Binder substitutions against a RutC family protein

An isoleucine set in a strand marks this site on the target, a RutC family protein. Arginines, prolines and a methionine share the surrounding surface. The starting design, a 64-residue minibinder, pairs one of its own strands with that target strand and brings helices and loops alongside.

Target sequence: MSKAGNTVYIAGMRGIYPSNDTLAPVGIDRIRQAYANMIQLAELAGTDRFSAVRLVVYTTDMYRYRPLCNQAQTEFWGNDPNRHPPRTIIEVQRLKDDDIVEVEGTFLAP

Starting binder sequence: SMEEYRKLLEKAIEFMKSQGLPINITVDEVDNEISKQEREVLEELAKKYPGFPKLKISFAPLDQ

Modelled complex:
Amino acid sequence: MSKAGNTVYIAGMRGIYPSNDTLAPVGIDRIRQAYANMIQLAELAGTDRFSAVRLVVYTTDMYRYRPLCNQAQTEFWGNDPNRHPPRTIIEVQRLKDDDIVEVEGTFLAP
Amino acid sequence: SMEEYRKLLEKAIEFMKSQGLPINITVDEVDNEISKQEREVLEELAKKYPGFPKLKISFAPLDQ
Repeated sequence: MSKAGNTVYIAGMRGIYPSNDTLAPVGIDRIRQAYANMIQLAELAGTDRFSAVRLVVYTTDMYRYRPLCNQAQTEFWGNDPNRHPPRTIIEVQRLKDDDIVEVEGTFLAP
Repeated sequence: SMEEYRKLLEKAIEFMKSQGLPINITVDEVDNEISKQEREVLEELAKKYPGFPKLKISFAPLDQ
């Protein structure tokens, strides 16, 4: 996480439970946890999920995991997709430790 | 900023090109000024790498 002016950058968030540093199960639980971890850090930095101006999501399987990212984002931002932050999804062959998703966000801070 | 967005994508694309690996980038089609600016950056980038056919850039509606 880094801050530049009134902007907070949170990068490399994975679906790791903060309580014990273990990965949530592959699938929706891991993706949900990755978003939750990013949002928690944004809150610690004095902003919130509604101040997100850009999401970049890395995945190893766009077809399999984009719908799960959509499900998680509905849970965090609601049912109107026009109210979700702008999102770019990048499918790559491999992520760290063969993970399925990493999320990053850019947030405005007060 | 859009400059930071462009640099992030160029770095990812150039890295994958150097490794001979595919990279697929999708921007959601939403009614948002930032998303429209990001689309313009990606349209530019799609033209910048004609010798890298494993780069795929697409624009898709967000579905539930």

All structures and changes in binding described here are computed predictions, not measurements. Each variant is built on the baseline, the best design up to that point, and compared with it. Substitutions are always in the binder.

1. Binder N24 pairs its backbone with target E91 and also hydrogen-bonds to it through a side chain. What does N to S at position 24 do? Result: Predicted affinity increases, and the variant becomes the baseline. Serine keeps only the backbone pairing, so the contacts do not explain the gain.

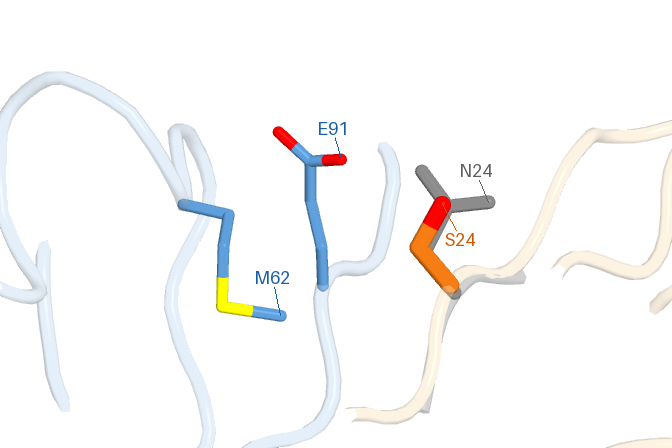
N to S at position 24, with the old side chain gray, the new one orange, and target M62 and E91 blue. Here and below, any dashes link polar atoms that lie close in one sampled model; the text follows the consensus of the predictions, so the two can differ.

2. What follows from I to Y at position 25, where the binder's strand rests against target I90? Result: Predicted affinity decreases sharply, and I25 stays. The variant cannot be placed reliably on the target. Tyrosine is probably too bulky for a space that suits isoleucine.

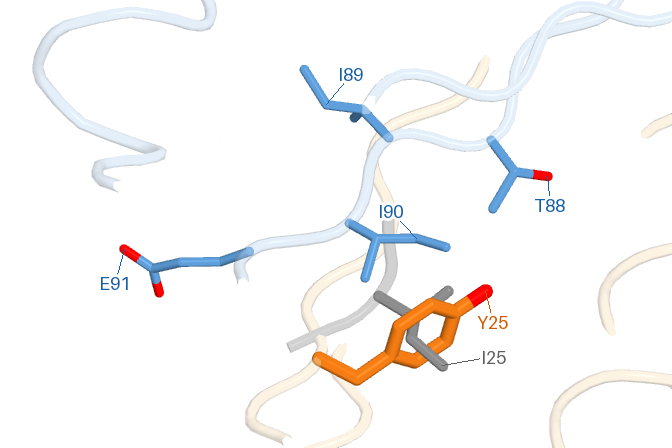
I to Y at position 25, beside target T88, I89, I90 and E91.

3. Binder I23 also lies against target I90. How does I to L at position 23 fare? Result: Predicted affinity decreases, so the baseline stands. Leucine only grazes target I90, E91 and V92. Binder M16 loses target V92, although binder L21 gains target Q93. Since the two side chains are isomers, the fit likely depends on where they branch.

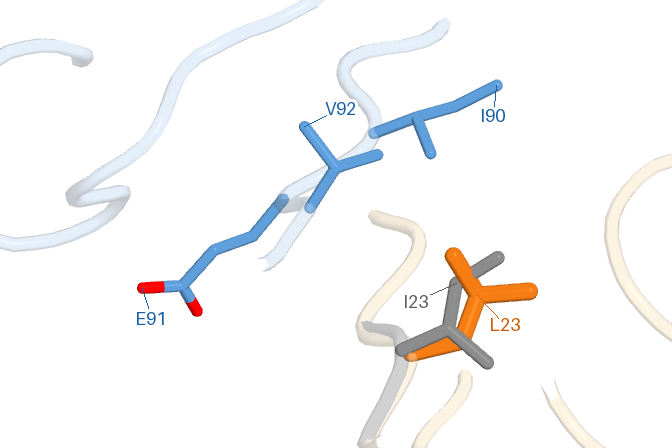
I to L at position 23, near target I90, E91 and V92.

4. What if the same contact with target I90 is changed by I to K at position 23? Result: There is a large decrease in predicted affinity, and I23 remains. No dependable bound arrangement emerges, plausibly because lysine brings a charge into a nonpolar contact.

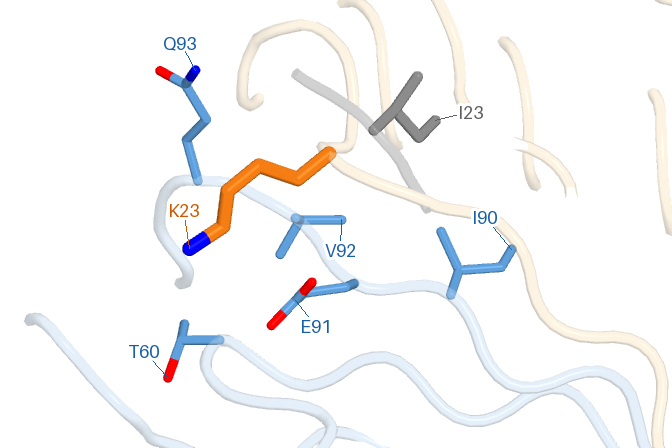
I to K at position 23, with target I90, E91, V92 and Q93.

5. Binder E4 hydrogen-bonds to target Y9, while binder D63 has no lasting target contact. What comes of combining E to L at position 4 with D to E at position 63? Result: Predicted affinity decreases greatly, and neither is kept. L4 finds no stable partner, and E63 merely brushes target N70 and P81. Other contacts rearrange, including the loss of backbone hydrogen bonds from binder S1 and D31 to target R54 and N82. Leucine's inability to hydrogen-bond to Y9 may contribute, but the two effects cannot be separated.

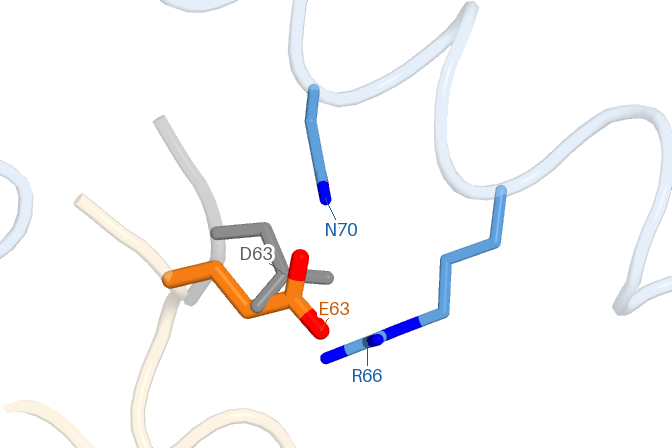
D to E at position 63, with target R66 and N70.

6. Binder A60 lies just within reach of target R66, and binder L62 nestles against target P81 and H84. What happens with A to W at position 60 plus L to E at position 62? Result: The pair decreases predicted affinity steeply and is dropped. The model finds no convincing placement. The added bulk, the new charge or both could be responsible.

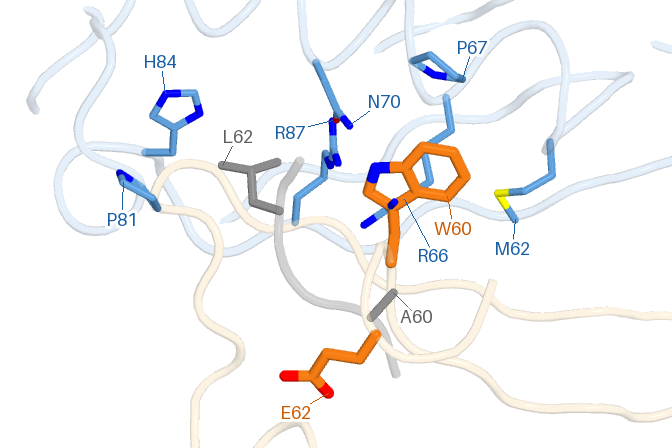
A to W at position 60 and L to E at position 62, overlaid on the earlier design's pose near target R66, P81 and H84.

7. Binder T26 touches target M62 and pairs its backbone with target I89. What is the effect of T to L at position 26? Result: Predicted affinity increases, and L26 joins the baseline. Leucine preserves those contacts and also reaches target R66. Its longer nonpolar side chain probably fits against both the methionine and the hydrocarbon part of the arginine.

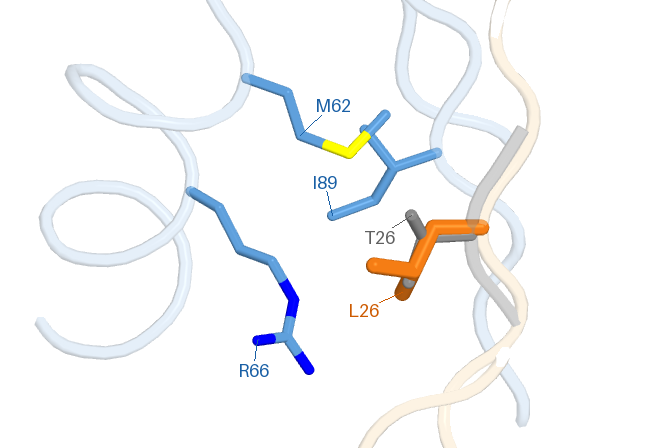
T to L at position 26, among target M62, R66 and I89.

8. In the binder's first helix, Y5 leans on target R54 and T88 and hydrogen-bonds to the latter. What does Y to Q at position 5 do? Result: A large decrease in predicted affinity leaves Y5 in place. The variant's binding geometry is uncertain. Glutamine can form hydrogen bonds, but likely lacks the reach and flat packing surface of tyrosine.

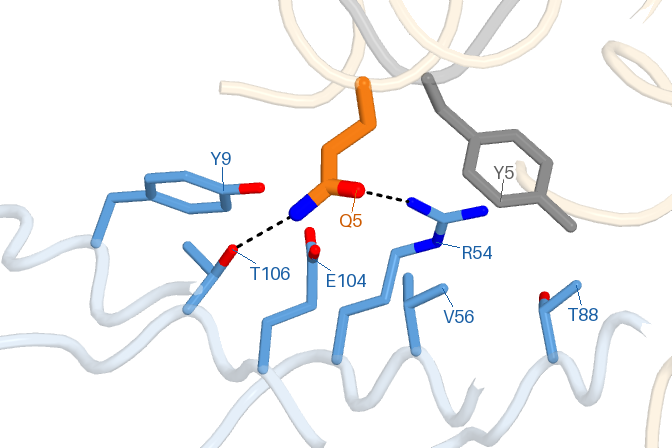
Y to Q at position 5, with target R54, V56 and T88.

9. Binder S35, in the second helix, sits against target P86. How does S to A at position 35 compare? Result: Predicted affinity is essentially unchanged, and the baseline keeps serine. Alanine holds the same contact, and binder L9 gains one with target I90. The hydroxyl appears to matter little.

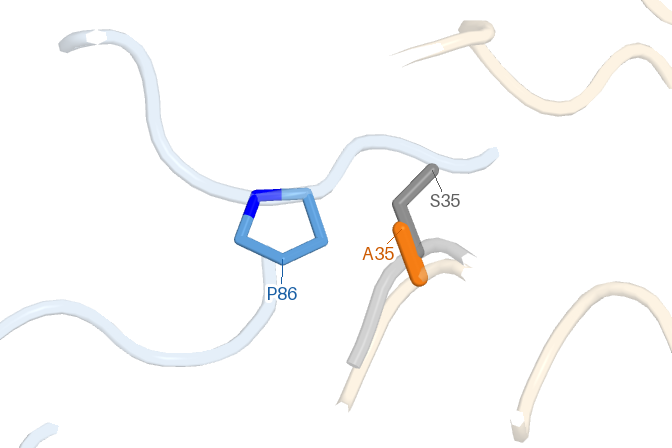
S to A at position 35, next to target P86.

10. What follows from L to D at position 62, the binder loop residue that rests on target P81 and H84? Result: Predicted affinity decreases sharply, so L62 stays. Aspartate makes no persistent target contact. Elsewhere, binder V27, D31 and N32 lose contacts while L21, V30 and E38 gain them. A short, charged side chain probably favors water over the target's rings.

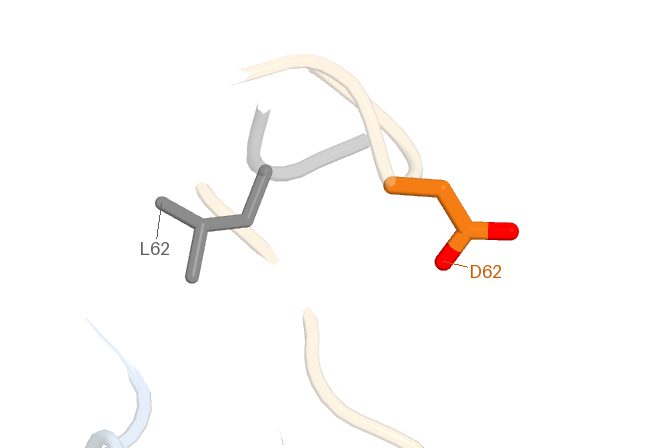
L to D at position 62, with the old binder overlaid on the new pose.

11. Binder S24 pairs its backbone with target E91, and binder D63 has no steady partner. What do S to N at position 24 and D to N at position 63 do together? Result: Predicted affinity increases, and both are carried forward. N24 regains its side-chain hydrogen bond with E91, and N63 lightly touches target N70. Binder V30 now meets target P85 and P86, and binder E38 settles against target R54, while binder V27, N32 and I34 lose contacts. Variant 1 favored serine at 24, which hints that removing the charge at 63 helps, but no variant tests that alone.

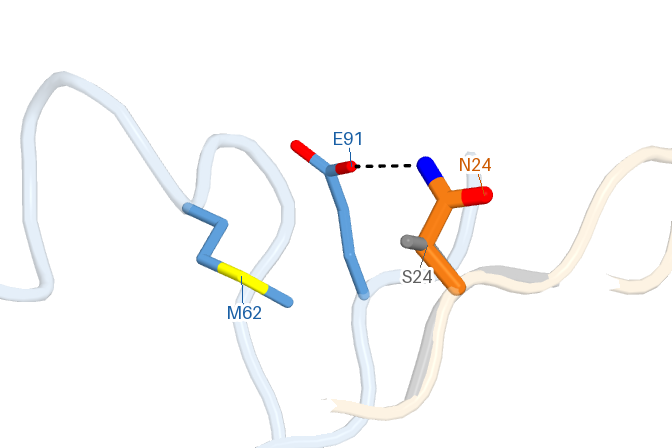
S to N at position 24, with target M62 and E91.

12. In this baseline, binder L62 rests on target H84. What about L to N at position 62? Result: The substitution decreases predicted affinity and is set aside. Asparagine only skims target P81, H84 and P85. Binder V30 loses P85, though binder Q64 gains a backbone hydrogen bond to target R66. As with aspartate, a polar group seems a poor replacement for leucine's nonpolar surface.

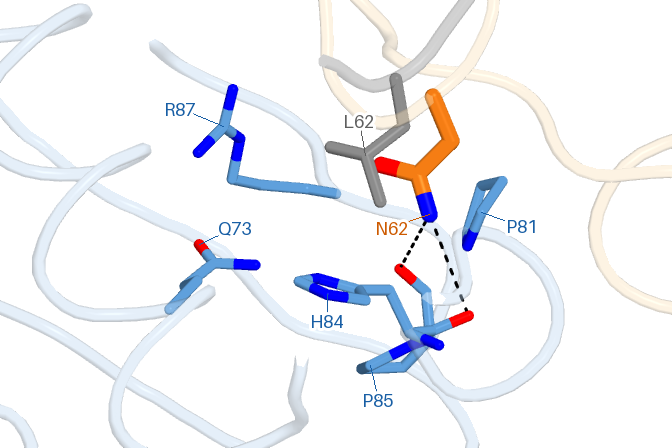
L to N at position 62, near target P81, H84 and P85.

13. Binder M2, early in the first helix, makes glancing contact with target R54. How does M to R at position 2 fare? Result: Predicted affinity decreases, and M2 is retained. Arginine finds no lasting partner, and contacts around target P85 and P86 reshuffle. Repulsion from the positively charged R54 is a possible cause.

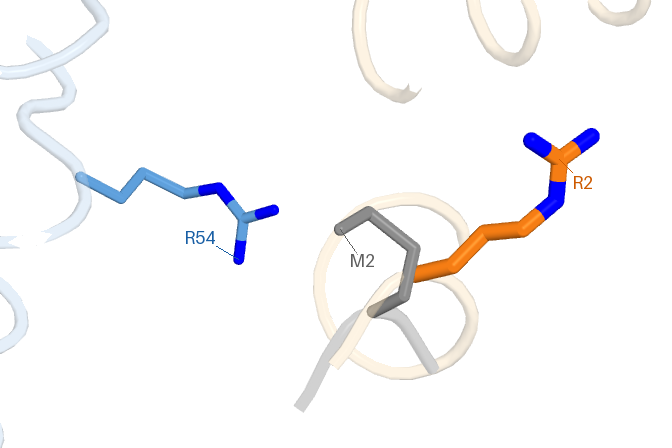
M to R at position 2, with target R54.

14. Binder L26 lies against target M62 and R66 and pairs with target I89. What does L to F at position 26 bring? Result: A decrease in predicted affinity keeps leucine in the baseline. Phenylalanine makes the same contacts, and binder L21 gains target Q93, so the contacts offer no clear explanation. The rigid ring may fit less comfortably.

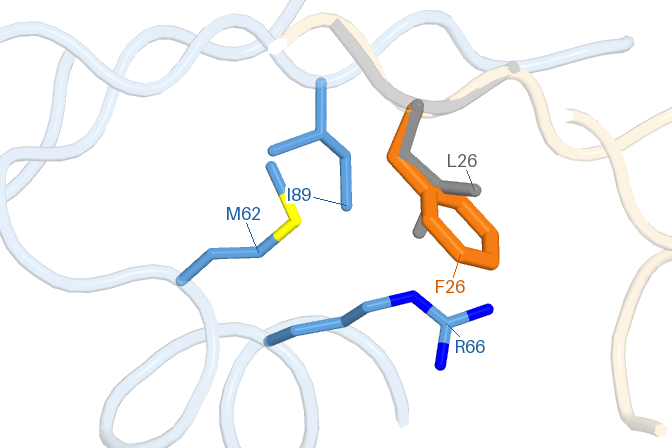
L to F at position 26, among target M62, R66 and I89.

15. Binder V27, in the paired strand, now scarcely reaches target R87 and T88. What happens with V to H at position 27? Result: Predicted affinity increases, and H27 enters the baseline. Histidine makes only marginal contact with target P86, R87 and T88, leaving the reason for the gain unclear.

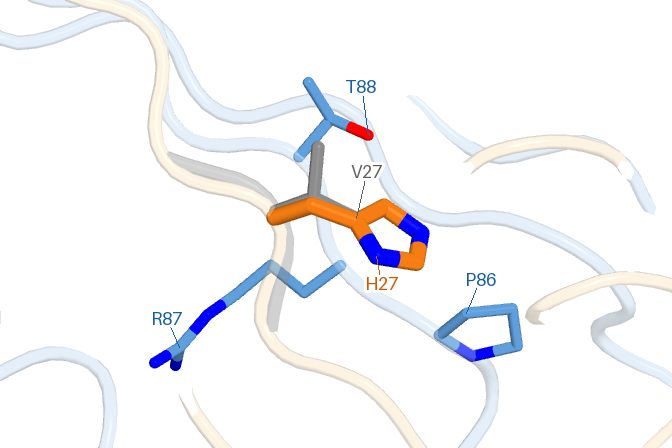
V to H at position 27, beside target P86, R87 and T88.

16. Binder N24 hydrogen-bonds with target E91, and binder V30 sits on target P85 and P86. What is the effect of N to P at position 24 with V to T at position 30? Result: Predicted affinity decreases greatly, and neither is adopted. No trustworthy bound structure is obtained. Proline lacks a backbone NH and may disrupt strand pairing, while threonine adds polarity against the target's prolines. Either could contribute.

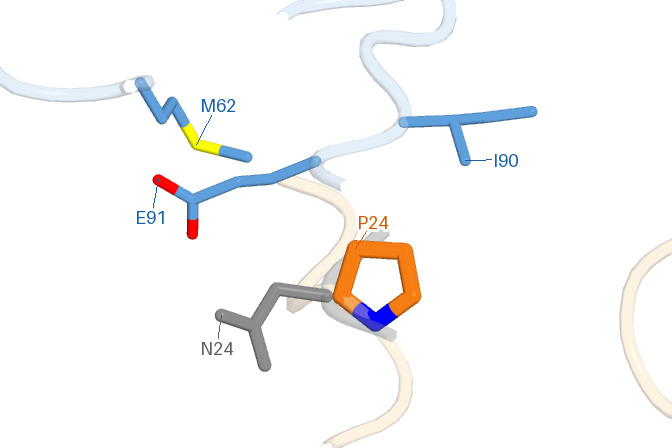
N to P at position 24, overlaid on the earlier design's pose with target M62, I90 and E91.

The best design is variant 15, whose predicted affinity is far above that of the start and whose interface is modelled with confidence. It carries T to L at position 26, V to H at position 27 and D to N at position 63.

Final binder sequence: SMEEYRKLLEKAIEFMKSQGLPINILHDEVDNEISKQEREVLEELAKKYPGFPKLKISFAPLNQ

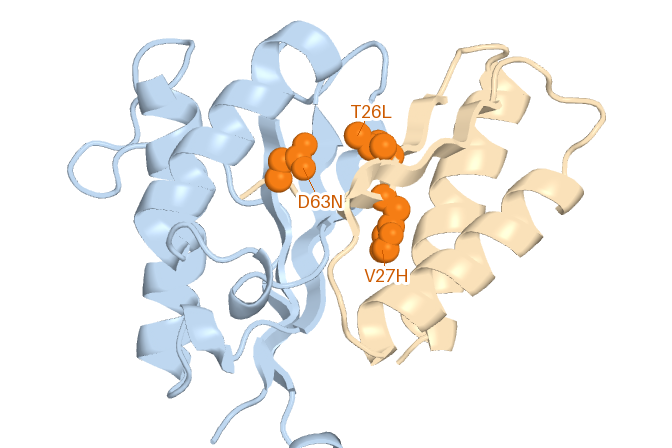
The final complex, with the target pale blue, the binder pale orange and side chains that differ from the start as orange spheres.

The predictions favor a binder strand whose positions 24, 26 and 28 pair with the backbone of target E91, I89 and R87. Along it, they prefer isoleucine at 23 and 25 against target I90, a small polar residue at 24, leucine at 26 against target M62 and R66, and histidine over valine at 27. Beyond the strand, they favor tyrosine at 5 against target R54 and T88, and leucine at 62 against target H84. Asparagine at 63 is supported only as part of a pair. In the model, binder D28 forms salt bridges with target R66 and R87, and binder E38 with target R54, though neither is varied.

The predictions argue against aromatic bulk at binder positions 25 and 26, lysine or even leucine at 23, glutamine at 5, polar or acidic residues at 62, and arginine at 2. Proline at 24 also merits caution on chemical grounds, although its effect is not isolated.